Recognition of a helical surface of Exportin-4 by a minibinder

The surface of Exportin-4 covered by the binder was a broad face built from several helices and their connecting loops. It combined aliphatic and aromatic side chains with a scattering of charged and polar ones. The binder was a 73-residue protein with three helices.

Target sequence: MMAAALGPPEVIAQLENAAKVLMAPPSMVNTEQRQHAEHIFLSFRKSKSPFAVCKHILETSKVDYVLFQAATAIMEAVVREWILLEKASIESLRTFLLTYVLQRPHKLWPVQFSLHC

Starting binder sequence: EDLARRLLRRVFRRLFDEDDEDFLRRLRRGDDGEDAREAARRRFSSARDRAELIIVELLRAFPVIDELERLLA

In silico complex, binder last:
Amino acid sequence: MMAAALGPPEVIAQLENAAKVLMAPPSMVNTEQRQHAEHIFLSFRKSKSPFAVCKHILETSKVDYVLFQAATAIMEAVVREWILLEKASIESLRTFLLTYVLQRPHKLWPVQFSLHC
Amino acid sequence: EDLARRLLRRVFRRLFDEDDEDFLRRLRRGDDGEDAREAARRRFSSARDRAELIIVELLRAFPVIDELERLLA
């Protein structure tokens, strides 16, 4: 397997297909398929330095569960790895997340962040 | 270092979703009853809101991360 060559589009497709399996009625997928889909998400949550893949997911995926998993992975990676990150990398992540929230239309939720940031 | 990780986890405690891992494990066991399928639908339908909440809380945590970094320097 060429796992080291998997780029963000391939990872996103893998996660989106896994989400479809988990959402499918039991008459359409078997237990082995569901177990594989579960493994994909649990393994993704444990990946090292997932920031580039997660940023791409947040920018491109329309599957809400995949967006949730990407946000969770970023949070867990920050808890796990922040001491190893340079300040420039932390600031780049902060800028990306702020831009992401400001680009999304929400009713009152982001108002506290968006006024004179 | 271990102290800093514990403090950061306390900041994010309400965002750690251990129930999602239990949900996935129950689904693995084939718990396909009507209640289980309804719970799955609710979890999937709320996922975008949960993702955005996580991102907002991450943004709120950056000052804490900066302070912890100074303590470790």

At the outset, the binder's first helix lay against target M75, V79 and W82, and its second reached target L22, Q35 and E38. Its long third helix ran past target Y65, F68 and A71 to R94 and L97. All structures and changes in binding were predicted by computer, and none was measured experimentally. A script chose the mutations, and each mutant was built on and compared with the current lead, initially the starting design.

The first mutant combined R to N at position 5 with L to E at position 59, and it ranked far lower. Binder R5 had only grazed target V79 and R80, whereas binder L59 had rested against target L97 and L98. The mutant could not be placed reliably on the target. Burying a carboxylate against two leucines was a plausible cause, although the mutations were not tested apart.

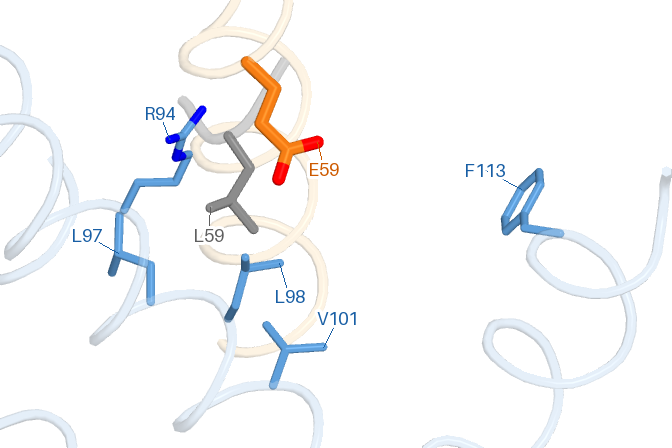
L to E at binder position 59, with the old side chain gray, the new one orange, and target R94, L97, L98, V101 and F113 blue. The close-ups each come from a single predicted structure, whose polar contacts are dashed; the discussion ignores those that don't recur across predictions.

With R to P at position 50 and F to W at position 62, predicted binding was much weaker. In the third helix, binder R50 had contacted target F68, and binder F62 had nestled among target I90, L93, R94 and L97. Again no dependable bound arrangement emerged. Proline may have disrupted the helix, or the larger indole may have crowded its site.

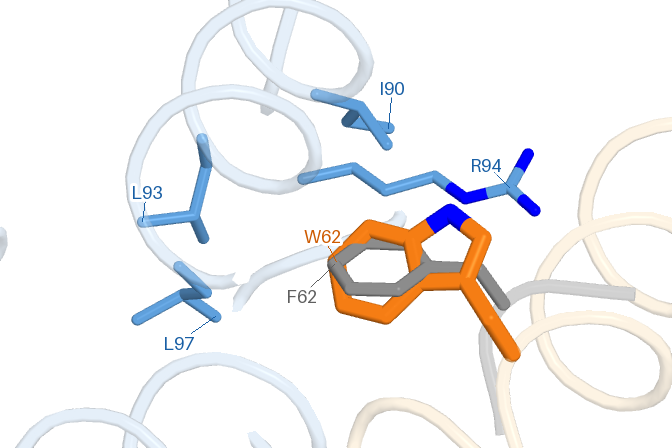
F to W at binder position 62, with target I90, L93, R94 and L97.

D to E at position 49 was predicted to be neutral and was not kept. The aspartate, on the third helix, had brushed target H106, and the glutamate found no lasting partner, suggesting that this position contributed little.

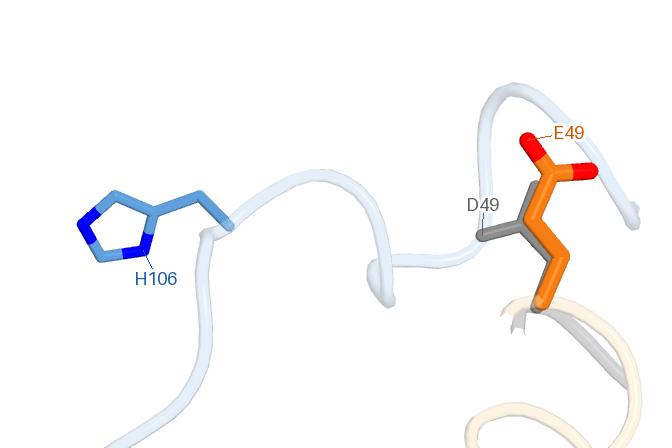
D to E at binder position 49, with target H106.

Pairing L to V at position 27 with L to A at position 72 left the ranking essentially unchanged. On the second helix, binder V27 retained the contact with target L22 and added target R34. Near the binder's C terminus, alanine gave up the leucine's contacts with target W82 and I83. The effects may have been small or offsetting, and neither mutation was retained.

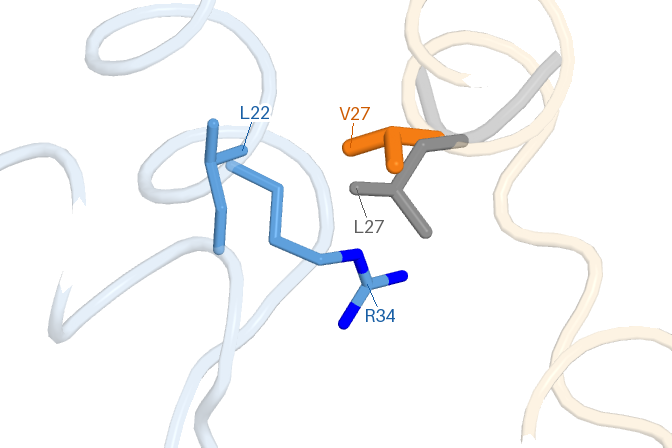
L to V at binder position 27, with target L22 and R34.

R to D at position 37 was computed to be unfavorable. The arginine, early in the third helix, had lain against P26 in a target loop, which the aspartate scarcely reached. Contacts with target Q35, V79 and W82 also lapsed elsewhere. A long side chain appeared useful for spanning the gap to this loop.

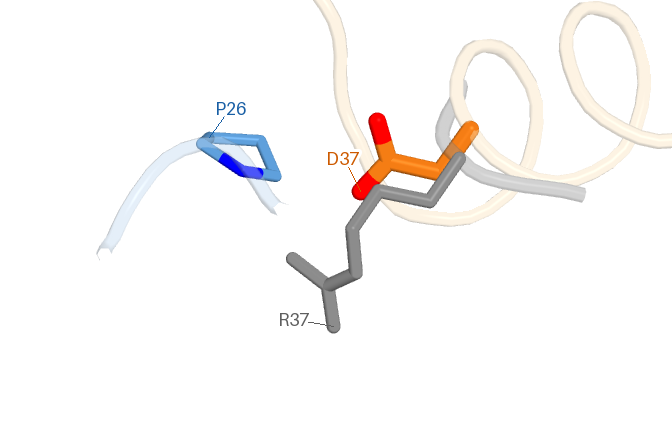
R to D at binder position 37, with target P26.

A mutant carrying F to L at position 16, I to V at position 54 and P to D at position 63 came out ahead in the prediction and became the current lead. Binder loop residue 16 let go of target M75, E76 and V79, while binder V54 kept target A71 but lost F68, T72 and M75. Binder D63 formed a salt bridge with target R94, where proline had made no stable contact. The charge pair and the removal of proline from a helix may have outweighed the lost packing, but no mutation could be credited alone.

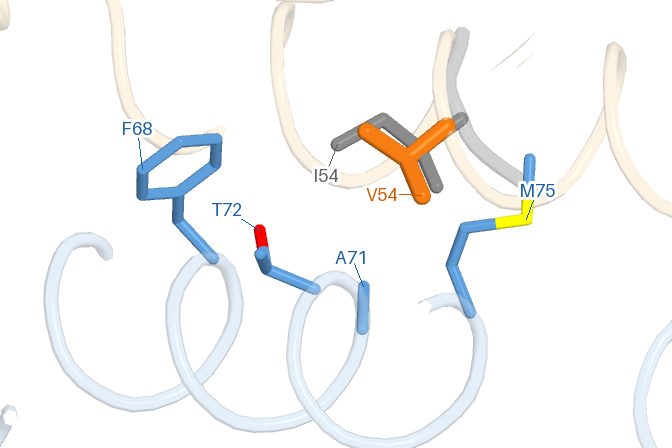
I to V at binder position 54, with target F68, A71, T72 and M75.

Next came E to V at position 1, V to S at position 54 and D to E at position 63, a set predicted to be deleterious. Binder residue 1 remained marginal to the interface. Binder S54 lost the packing against target A71, and binder E63 no longer formed the salt bridge to target R94. A hydroxyl may have suited the nonpolar site poorly, and the longer acid may have misplaced its charge.

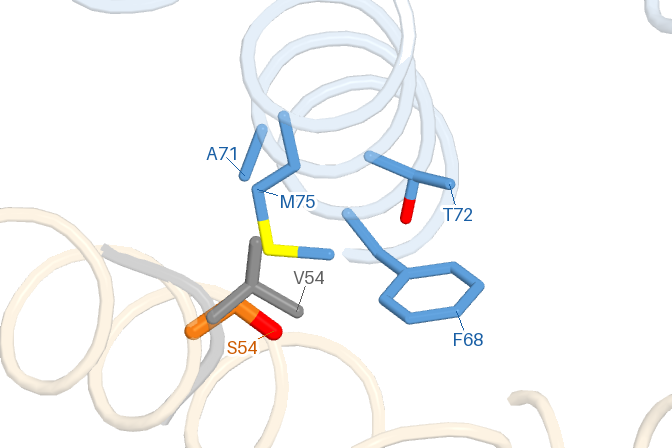
V to S at binder position 54, with target F68, A71, T72 and M75.

The combination of E to D at position 1, L to V at position 27 and D to E at position 49 ranked level with the current lead and was set aside. Binder L27 by now lay against target R34, Q35 and E38, with a backbone hydrogen bond to Q35, and valine kept only R34. Binder positions 1 and 49 made little contact before or after. A new contact between binder V54 and target M75 may have offered some compensation.

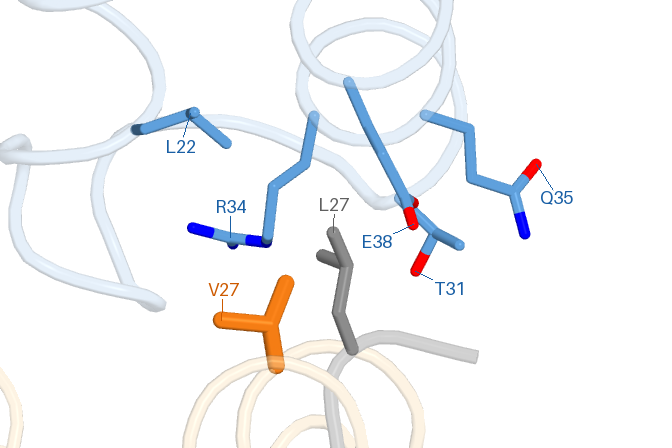
L to V at binder position 27, with target L22, T31, R34, Q35 and E38.

When E to D at position 1 was joined by L to A at position 24, the mutant ranked higher, and both mutations were carried forward. Either acid at the N terminus merely skimmed target W82 and I83. On the second helix, alanine largely withdrew from target E38, while binder R28 gained a backbone hydrogen bond to target Q35. The smaller side chain may have let this helix settle, though its effect was not isolated.

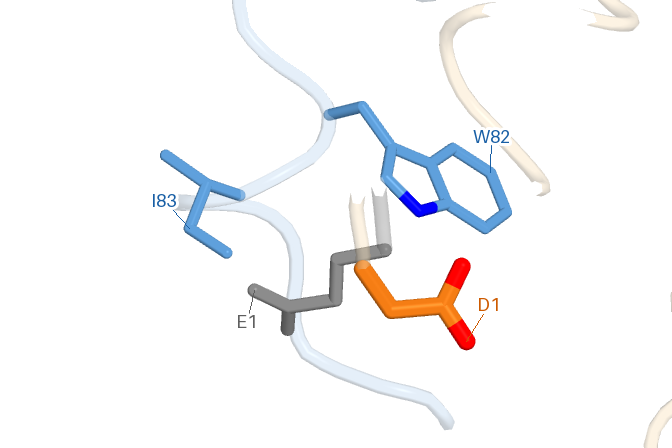
E to D at binder position 1, with target W82 and I83.

D to W at position 1 came out behind in the prediction. The aspartate had been loosely associated with target W82 and I83, and the tryptophan managed only a glancing contact with W82. Binder R5 meanwhile lost its packing against that residue, so the added bulk seemed to disturb a neighbor without finding a site of its own.

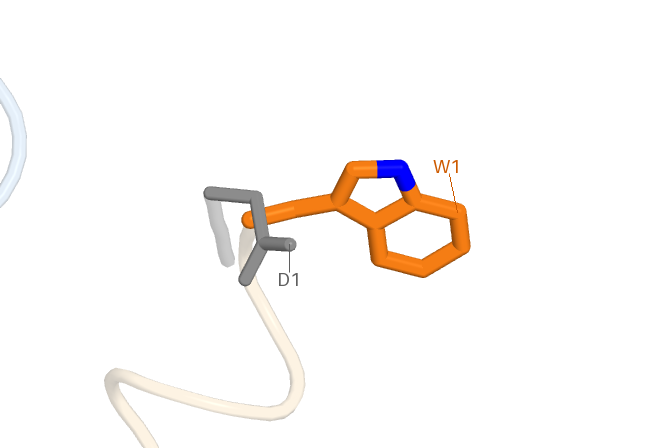
D to W at binder position 1, with no target residue near enough to be drawn.

Together, L to A at position 27, F to L at position 62 and D to S at position 63 gave weaker predicted binding. Binder A27 disengaged from target R34, Q35 and E38. Binder L62 still met target W82, L93 and R94 but fell short of V78 and I90, which the phenyl ring had reached. Serine could not sustain the salt bridge to target R94. Any of these losses could have contributed.

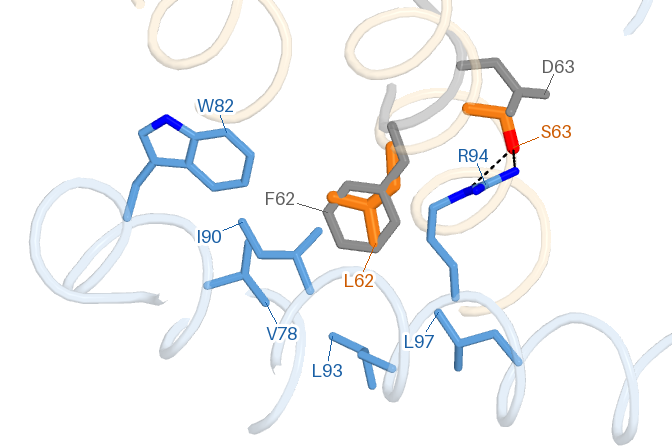
F to L at binder position 62 and D to S at position 63, with target V78, W82, I90, L93, R94 and L97.

The mutant with A to G at position 4, E to D at position 52 and F to G at position 62 ranked lower. Binder D52 preserved the salt bridge to target R104 and added packing against R104 and L108. Binder G4, however, lost target W82, and binder G62 vacated the hydrophobic site the ring had filled. Lost packing and the flexibility of two glycines within helices were the likelier causes.

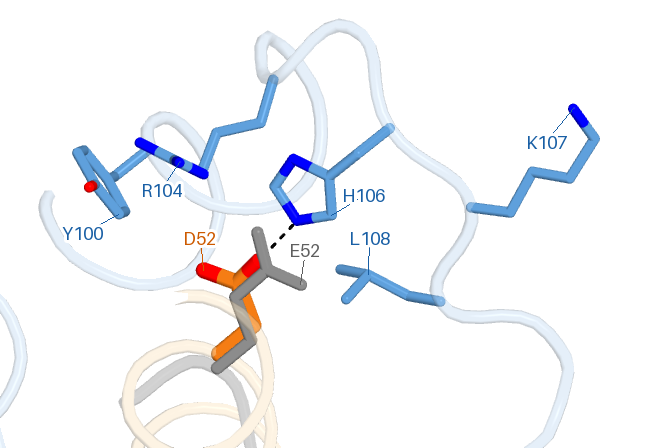
E to D at binder position 52, with target Y100, R104, H106, K107 and L108.

L to F at position 27 with D to E at position 32 was computed to be unfavorable. The phenylalanine kept just a faint contact with target E38, losing R34 and Q35. In the adjoining binder loop, D32 had made a hydrogen bond to target T31 and a salt bridge to target R34, and glutamate made neither. One or both larger side chains apparently fitted this polar patch poorly.

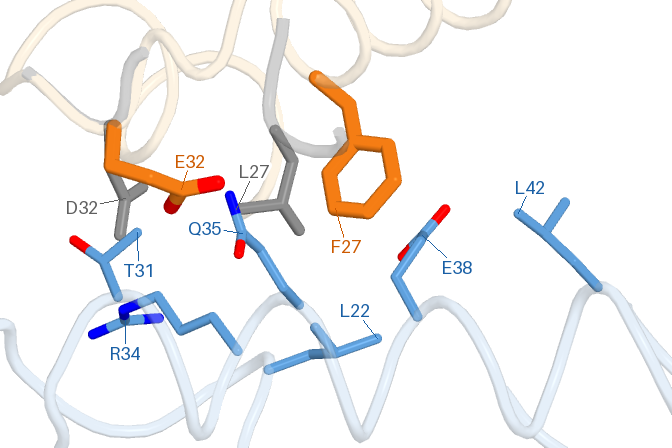
L to F at binder position 27 and D to E at position 32, with target residues including T31, R34, Q35 and E38.

After D to E at position 20, in the second helix, predicted binding was weaker. A tenuous contact with target F68 gave way to an equally tenuous one with target Y65, which did not explain the result. Farther away, packing was lost between binder D32 and target T31 and between binder L58 and target L97, hinting at an indirect effect.

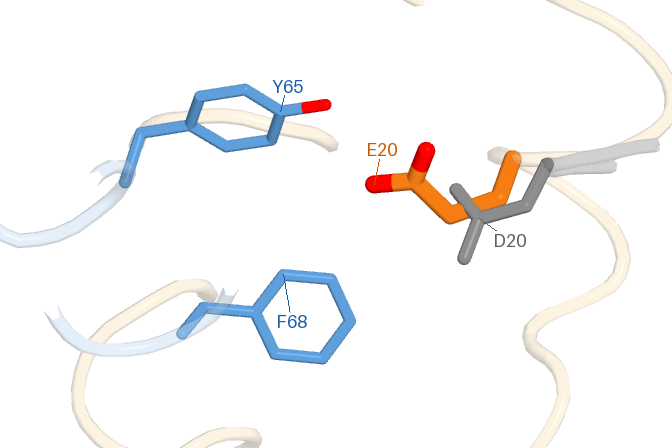
D to E at binder position 20, with target Y65 and F68.

A mutant combining F to H at position 12, L to V at position 27 and D to E at position 49 ranked higher and became the current lead. On the first helix, binder H12 preserved the ring's packing against target M75 and E76 and added a hydrogen bond to E76. Binder V27 held the leucine's contacts, binder E49 had no regular partner, and binder F23 came against target L22. Since the other two mutations had appeared in neutral mutants, histidine was the likeliest contributor, although it was never tested alone.

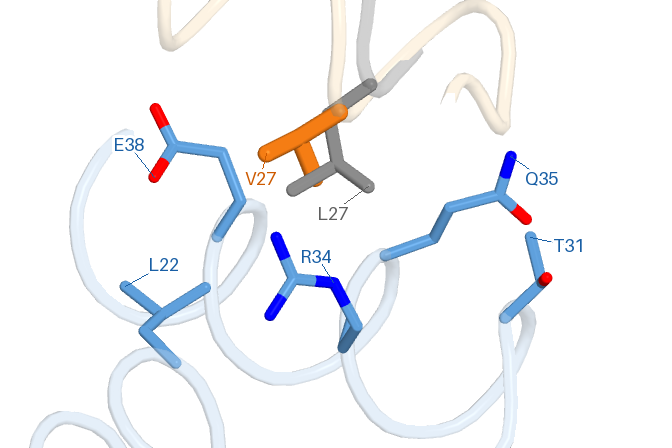
L to V at binder position 27, with target L22, T31, R34, Q35 and E38.

A to F at position 36 was predicted to be beneficial and was kept. The alanine, early in the third helix, had made no persistent contact, whereas the phenylalanine lay against target R34, whose long chain and flat guanidinium group suit an aromatic partner. Binder R37 also gained contact with target P25 and a hydrogen bond to the backbone of target A24, and binder F44 reached target A19. The ring seemed to seat this end of the helix more fully.

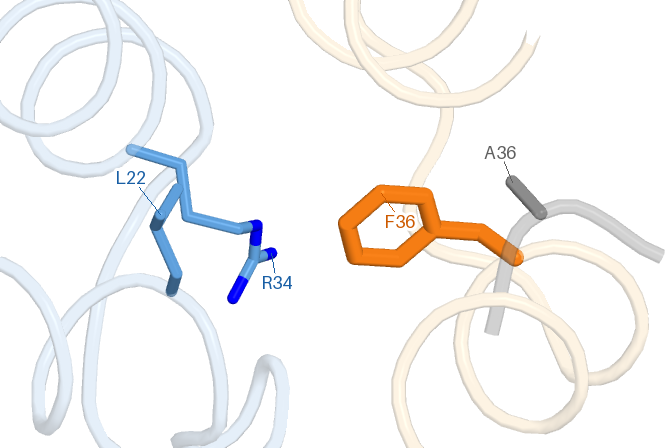
A to F at binder position 36, with target L22 and R34.

L to V at position 15 made no appreciable difference in the prediction and was not adopted. Both side chains, on the first helix, only brushed target M75, consistent with a peripheral position.

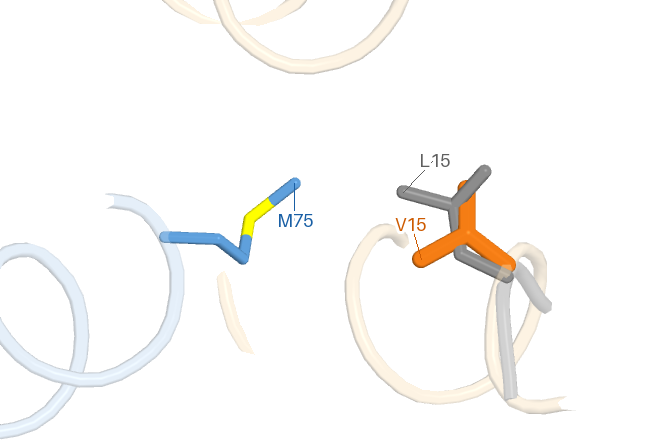
L to V at binder position 15, with target M75.

With D to E at position 20, E to D at position 21 and A to D at position 39, the mutant came out behind in the prediction. Binder E20 lay more firmly against target F68, and binder positions 21 and 39 remained without stable partners. Hydrogen bonds from binder V27 to target Q35 and from binder R43 to target Y65 disappeared, as did the contact of binder R37 with target P25. Glutamate at position 20 had been unfavorable alone and may have contributed again.

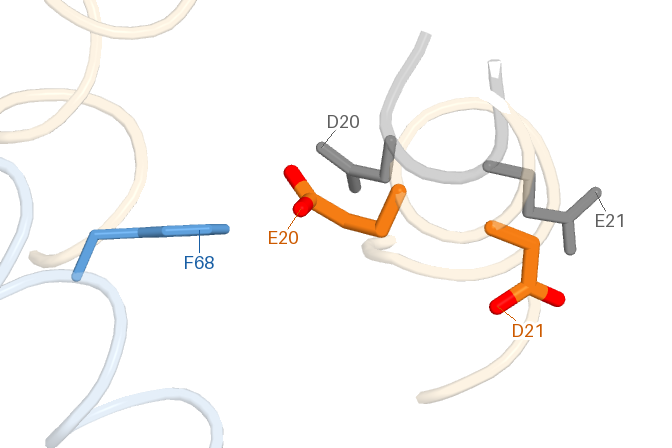
D to E at binder position 20 and E to D at position 21, with target F68.

The best design overall was the lead established by A to F at position 36. It also carried D1, H12, L16, A24, V27, E49, V54 and D63, ranked far higher than the start, and had a confidently predicted interface.

Final binder sequence: DDLARRLLRRVHRRLLDEDDEDFARRVRRGDDGEDFREAARRRFSSARERAELVIVELLRAFDVIDELERLLA

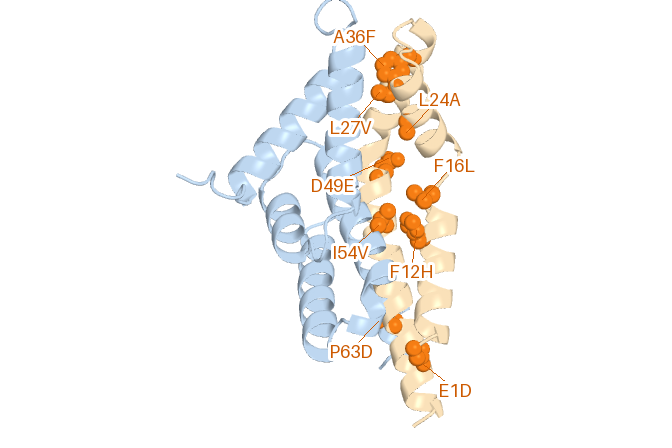
The whole final complex, with the target pale blue, the binder pale orange and the side chains that differ from the start as orange spheres.

The predictions favored a binder that covered the target's hydrophobic stretch from A71 to V101 with nonpolar side chains. Binder V54, I55, L58, L59 and F62 did much of this, while binder A4, L8 and I65 surrounded target W82. Polar partners bordered that core: binder D63 and D66 for target R94, and a hydrogen-bonding ring, binder H12, for target E76. At the other end, the favored arrangement placed leucine or valine at binder position 27 beside target Q35, a short acid at 32 and an aromatic ring at 36 against target R34, arginine at 37 along the target loop, and phenylalanine at 44 against target L22 and M23.

The predictions disfavored tryptophan at binder position 1, glutamate at 20 and aspartate at 37, each tested alone. With less certainty, because they came in combinations, they also argued against charged or polar residues at 54 and 59, replacement of F62, proline or glycine within the helices, alanine or phenylalanine at 27, and changes to the aspartates at 32 and 63. The length of a side chain often appeared to matter even when its charge was conserved.